An arginine in a loop near the C-terminus of SecB, a protein-export protein from Pelagibacter, offers a binder a positive charge, hydrogen bonds and a long stem to lean against. The starting design, a 75-residue minibinder, uses all of these. Every structure and outcome here comes from computation, and none has been measured.

Target sequence: MPIKHKIIVTYTKDLSVEIPDVETLLLARERISKYKITLDITSKPLKNKMIEVFTKLKYTDVEESKKKALFELLHSTVVEIEDTKIEKNEMKKFILCDLQIEVFPKIREAFVQILRHSGFPEANFSGEIDFNKLYEQRSNQ

Starting binder: MKEVYLYLLEKEKDKDGLYPYEVSQFDDEEMRLKIVIFRAKDPEEAIRISEKEFNGTVVAKYDRGDKVIPVLYLE

That arginine is the target's R138, met by binder E22, S24 and F26. Nearby, the binder's third strand pairs with a target strand: binder L33, I35 and I37 form backbone hydrogen bonds with target I41, L39 and I37. All substitutions are in the binder, and each mutant is compared with the parent, the best design so far.

What does E22A/R39Y/P70A/Y73N do? E22 forms a salt bridge with target R138, R39 grazes target S33, P70 rests on target I129, and Y73 pairs its backbone with target S126.

Prediction: The mutant is neutral, so the parent stays. A22, A70 and N73 lose hold of the target, while Y39 meets target K34. The binder resettles, and new salt bridges from its D14 and D16 to that lysine may offset the losses.

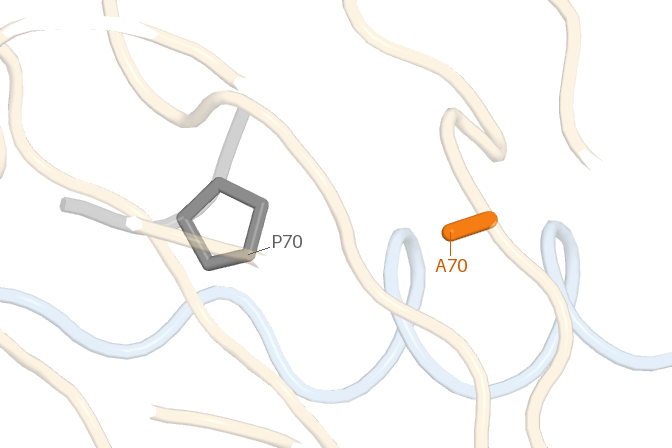
P70A, with the old binder overlaid on the new pose and no target residue near enough to draw; close-ups show old side chains in gray, new ones in orange and target residues in blue. Each close-up shows one of several predicted models, with close polar atoms joined by dashes; the description keeps to bonds found in a majority of the models.

How does F26M/V36S/I49T/E53R fare? F26 lies against target L96, Y135 and R138, V36 against target K36 and T38, and I49 against target V62. E53 forms a salt bridge with target K36.

Prediction: It ranks far worse. M26 keeps the ring's partners and S36 hydrogen-bonds to target T38, but T49 lets go of V62, and R53 brings positive charge near target K36 and K58. Repulsion and lost hydrophobic contact are both plausible causes.

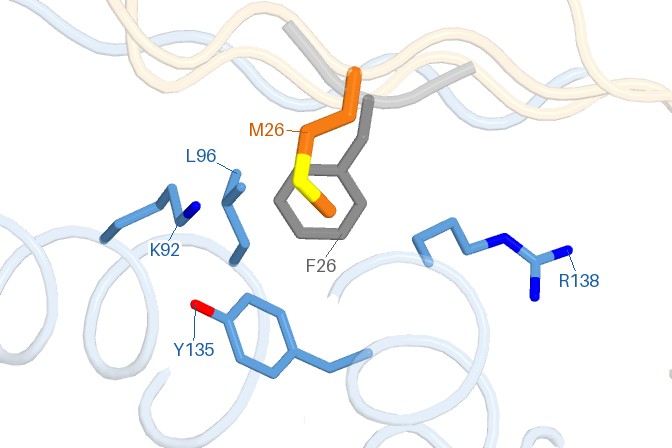
F26M with target K92, L96, Y135 and R138.

What about Y7V/P20L/Y62R/K67Q? Y7, on the first strand, brushes target Q137 and R138, and the others make no lasting contact.

Prediction: This mutant outperforms in silico and becomes the parent. Of the new residues, only V7 reaches the target, grazing Q137. The binder moves, however: its F26 and I35 gain target L134 and its I37 gains target I129, while its L72 and L74 give up contacts. The new hydrophobic fit may explain the gain, though no single substitution can be credited.

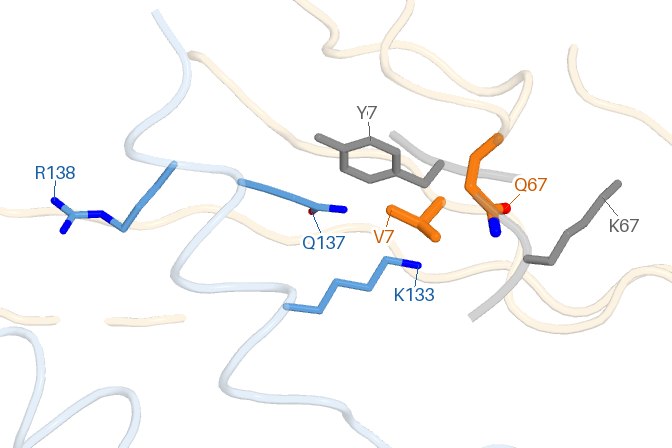
Y7V and K67Q with target K133, Q137 and R138.

Where does V7I/E22A/G56K/R64K land? V7 skims target Q137, E22 now leans on target L134, and G56 is free of the target. R64, in a loop, lies along target Q137 and N140 and hydrogen-bonds to their backbones.

Prediction: It ranks worse. I7 reaches target L134, but A22, K56 and K64 hold nothing. Lysine lacks arginine's broad hydrogen-bonding head, which may be part of the cost.

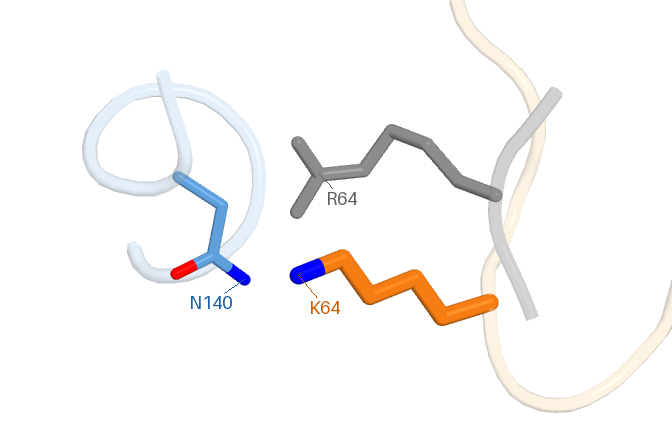
R64K near target N140, with the old binder overlaid on the new pose.

What happens with D63Y, at a loop aspartate that has no regular target partner?

Prediction: The substitution is predicted to be deleterious. Y63 only grazes target Q137, and the contacts do not explain the decline.

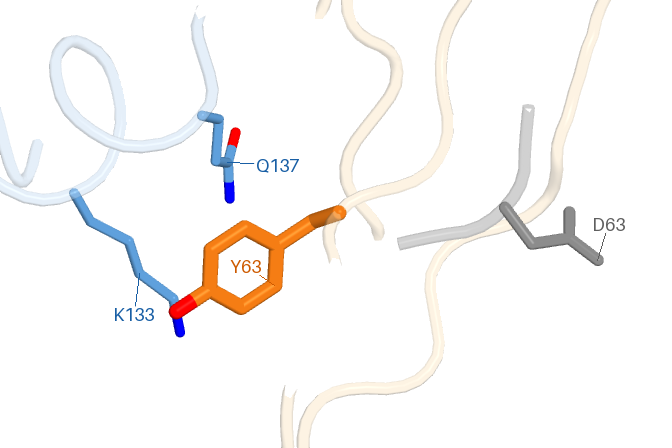
D63Y near target K133 and Q137, with the old binder overlaid on the new pose.

How does L33K compare? L33 pairs its backbone with target I41 and nestles against target I41 and L96.

Prediction: It underperforms in silico. K33 keeps the backbone bond and the L96 contact, but its side chain leaves I41, the binder shifts, and binder D28 no longer leans on target K92. A charge is probably costly in such hydrophobic surroundings.

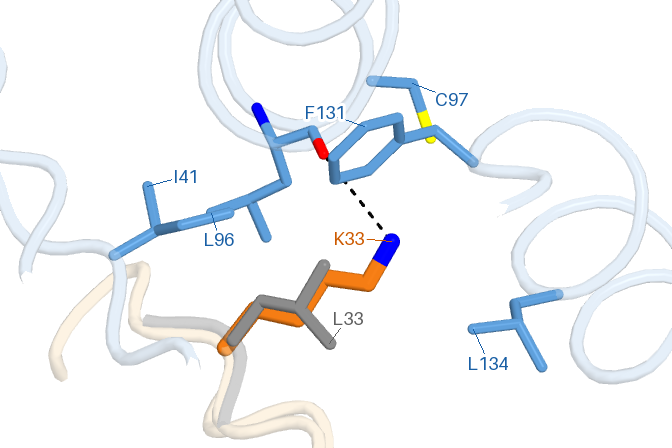
L33K with target I41, L96, C97, F131 and L134.

What is the effect of F38H? F38, on the third strand, lies against target K36.

Prediction: The mutant ranks worse. H38 still touches K36, while target L134 trades binder E22 for binder S24 and L33. A smaller, more polar ring may cover the lysine's hydrocarbon stem less well.

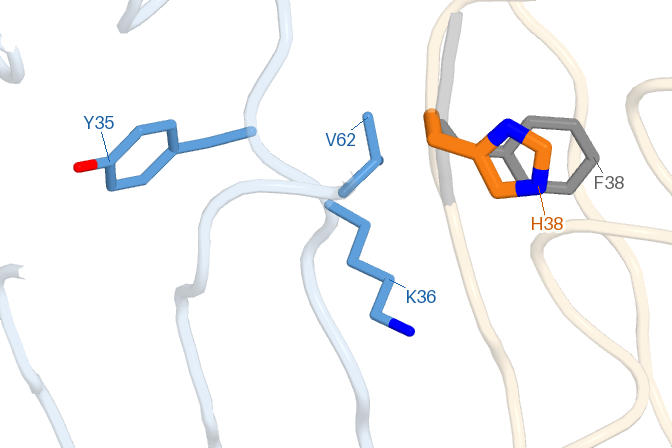
F38H with target Y35, K36 and V62.

What follows from F26S/M31Y/L33Y/K34D? F26 now sits among target L96, L134, Y135 and R138. M31 touches target M91, L33 holds target I41 and L96, and binder K34 brushes target T38, L39 and D40.

Prediction: The combination is predicted to be strongly deleterious. The binder shifts and both tyrosines make broad contact, Y31 along the target helix from K88 to I95 and Y33 as far as target R138. Yet S26 holds nothing, and D34 sits near the like charge of target D40. These liabilities may outweigh the added contact.

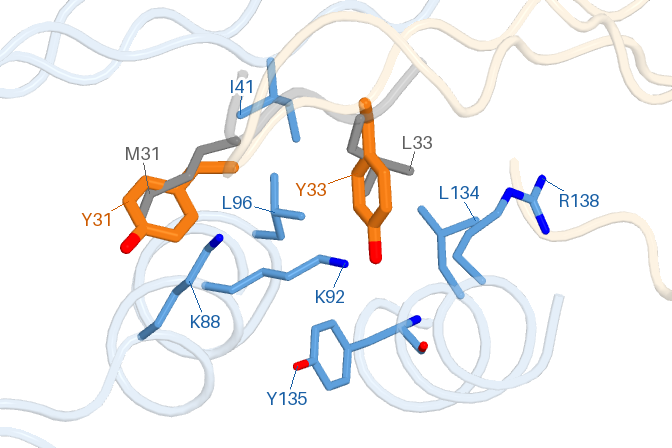
M31Y and L33Y with target I41, K88, K92, L96, L134, Y135 and R138.

Does L18I matter? L18, in a loop, rests against target K34.

Prediction: It is neutral, and the parent is kept. I18 makes the same contact, as suits a side chain of similar size and character.

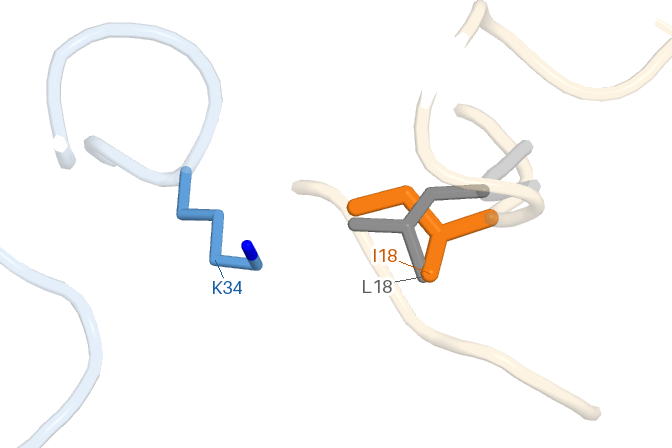
L18I with target K34.

And L18Q, which puts an amide where the leucine meets target K34?

Prediction: The ranking is essentially unchanged, and leucine stays. Q18 hydrogen-bonds to the lysine, and binder D14 gains a salt bridge to it. A lysine can apparently be met equally well at its stem or its tip.

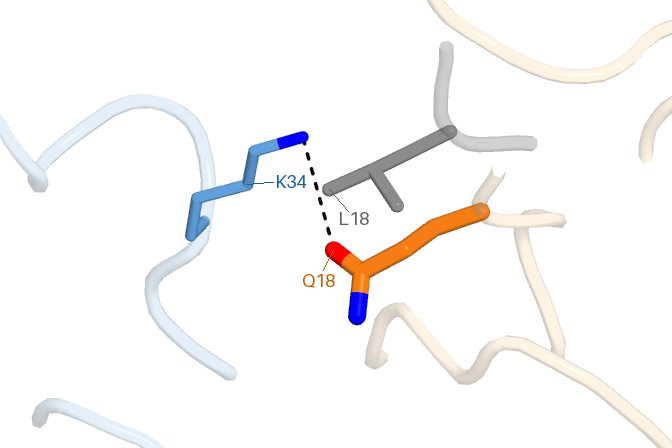
L18Q with target K34.

What comes of N55G, at a loop position with no persistent target contact?

Prediction: The substitution is predicted to be beneficial, and this mutant is the new parent. G55 does not engage the target either, so contacts offer no explanation. Glycine's backbone freedom may suit the loop.

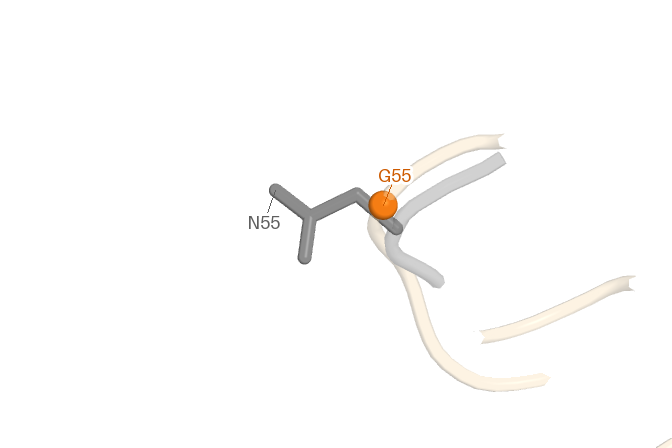
N55G, with no target residue near enough to draw.

How does Y5F/L20F/M31L/F38Y perform? Y5 lies against target Q137 and R138 and hydrogen-bonds to the backbone of target S139. L20 touches target S126, M31 target M91 and K92, and F38 target K36.

Prediction: It ranks worse. F5, lacking the hydroxyl, loses the hydrogen bond and lies against target R138 and Q141. F20 only skims S126, L31 keeps K92 but loses M91, and Y38 still meets K36. Several small losses may add up.

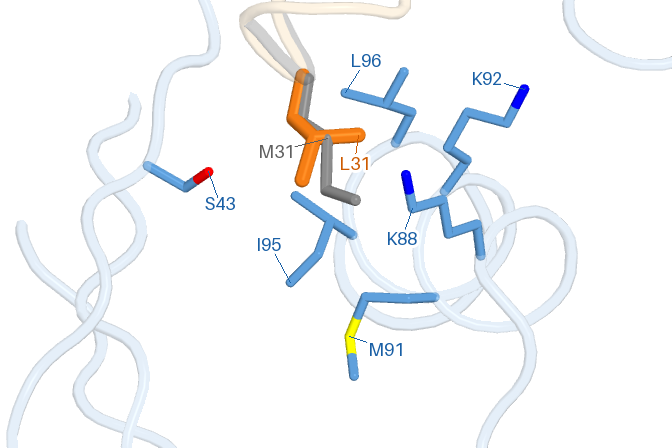
M31L with target S43, K88, M91, K92, I95 and L96.

What about L20V/M31F/L33M/S50V? L20 meets target S126, M31 target M91 and K92, and L33 target I41, while the helix residue S50 has no partner.

Prediction: The mutant underperforms in silico. F31 adds target K88 and I95, and M33 keeps its backbone bond while its side chain moves to target L96 and F131. V20 and V50 hold nothing. Binder F26 loses target L96 and L134, which suggests that its enlarged neighbors crowd it.

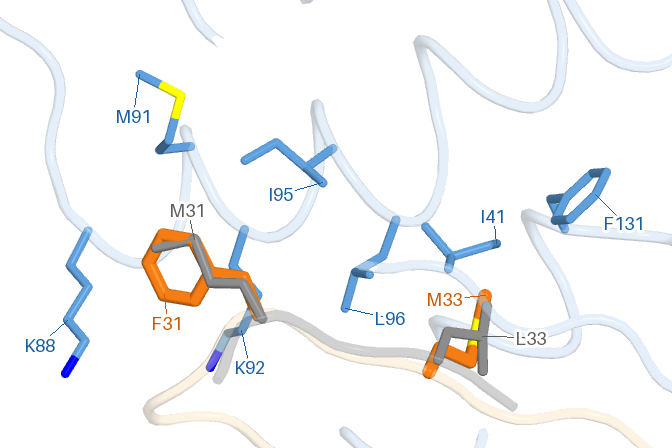
M31F and L33M with target I41, K88, M91, K92, I95, L96 and F131.

Does T57A make a difference? T57, on the fourth strand, stays clear of the target.

Prediction: It ranks worse. A57 is also out of contact, and binder K34 even gains target T38. Threonine favors strands more than alanine does, so the cost may lie within the binder's fold.

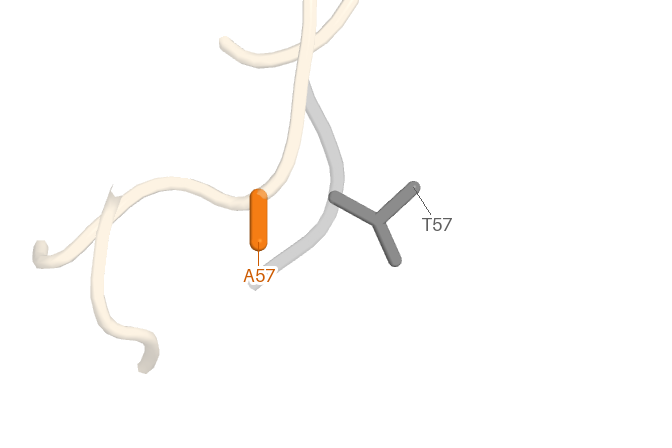
T57A, with no target residue near enough to draw.

What does V71I do? V71, on the fifth strand, has no stable target contact in this parent.

Prediction: It is predicted to be neutral and is not carried forward. I71 just brushes target Q141, probably too lightly to matter.

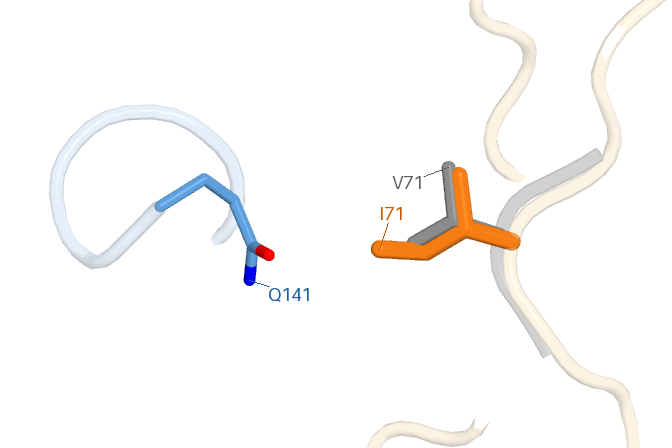
V71I with target Q141.

How does L33K behave in the parent that carries G55? Here L33 holds target I41 by both backbone and side chain.

Prediction: It ranks far worse. K33 retains both and touches target L96, but binder Y5, D16 and L20 lose contact with target Q137, S33 and S126, respectively. Again, the likely problem is a charge among hydrophobic residues.

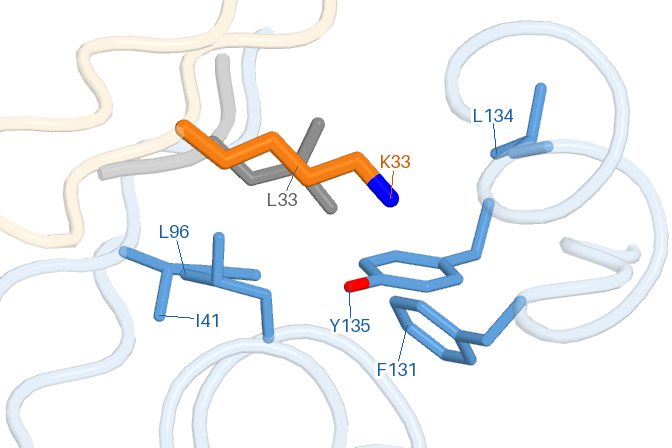
L33K with target I41, L96, F131, L134 and Y135.

Where does V7P/F26M/K34E/I49M fall? V7 grazes target Q137, F26 sits among target L96, L134, Y135 and R138, binder K34 skims target T38 to D40, and I49 touches target V62.

Prediction: It underperforms in silico by a wide margin. The binder shifts, P7 loses contact, and M26 trades target L134 for K92, while M49 keeps V62. E34 presses against the like charge of target D40. That repulsion, the missing ring and a proline within a strand could each contribute.

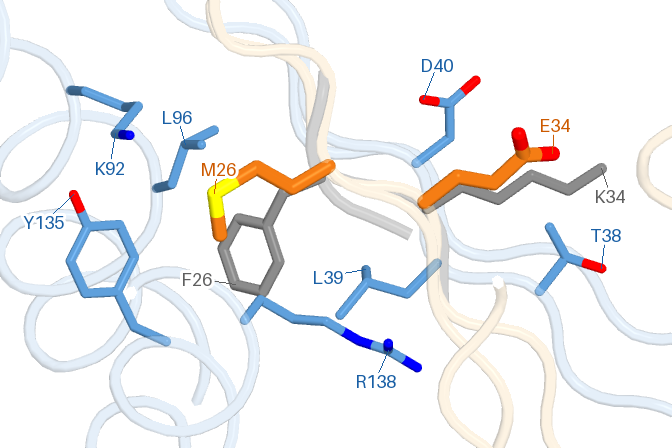
F26M and K34E with target T38, L39, D40, K92, L96, Y135 and R138.

What happens with F26T alone, replacing the ring that meets target L96, L134, Y135 and R138?

Prediction: It is predicted to be deleterious. T26 only grazes target K92, L96 and R138, and the binder slides, losing contacts at its Y5, D16 and L20. Threonine seems too small to bridge the target's helices.

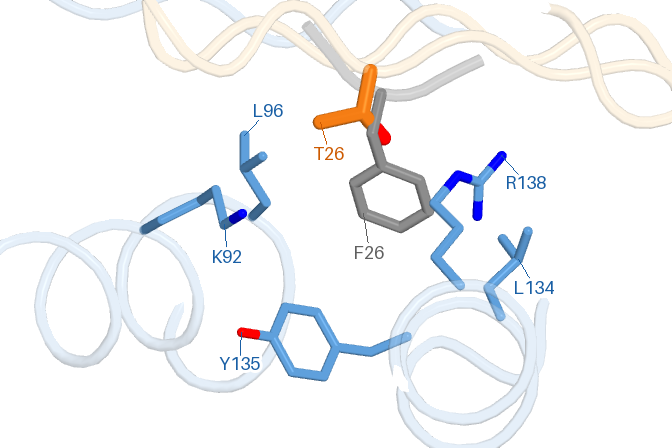
F26T with target K92, L96, L134, Y135 and R138.

The best design overall is Y7V/P20L/N55G/Y62R/K67Q, which ranks better than the start and has a confidently predicted interface.

Final binder: MKEVYLVLLEKEKDKDGLYLYEVSQFDDEEMRLKIVIFRAKDPEEAIRISEKEFGGTVVAKRDRGDQVIPVLYLE

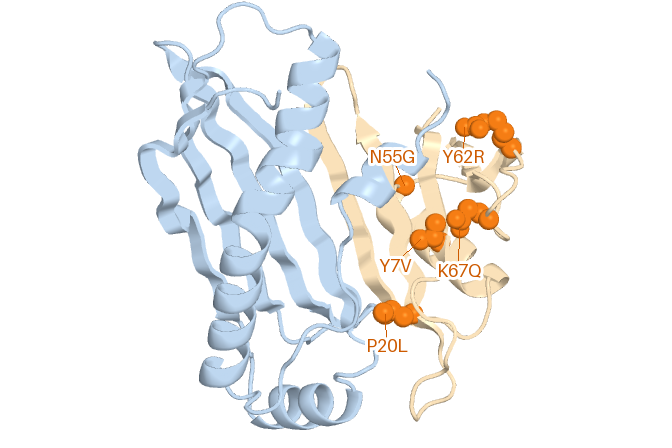
The final complex, with the target in pale blue, the binder in pale orange and side chains that differ from the start as orange spheres.

The predictions favor a binder that pairs its strand residues L33, I35 and I37 with target I41, L39 and I37, and covers the adjoining hydrophobic surface. Binder position 26 is best served by phenylalanine, spanning target L96, L134, Y135 and R138, and position 33 by leucine. Binder F38 suits the stem of target K36, while position 18 accepts leucine, isoleucine or glutamine.

Around this core, the favored design complements the target's charges: binder D28 meets K92 and R138, binder R32 meets D40, binder K52 meets E64, and binder E53 meets K36. It also keeps Y5 for a hydrogen bond to target S139. Away from the interface, the predictions prefer glycine at binder position 55 and threonine at 57.

They argue against lysine at binder position 33 and a small side chain at 26. On evidence from combined substitutions only, they also disfavor an acid at binder position 34, a base at 53, and larger side chains at 31 and 33, whose extra contacts never come with a better rank.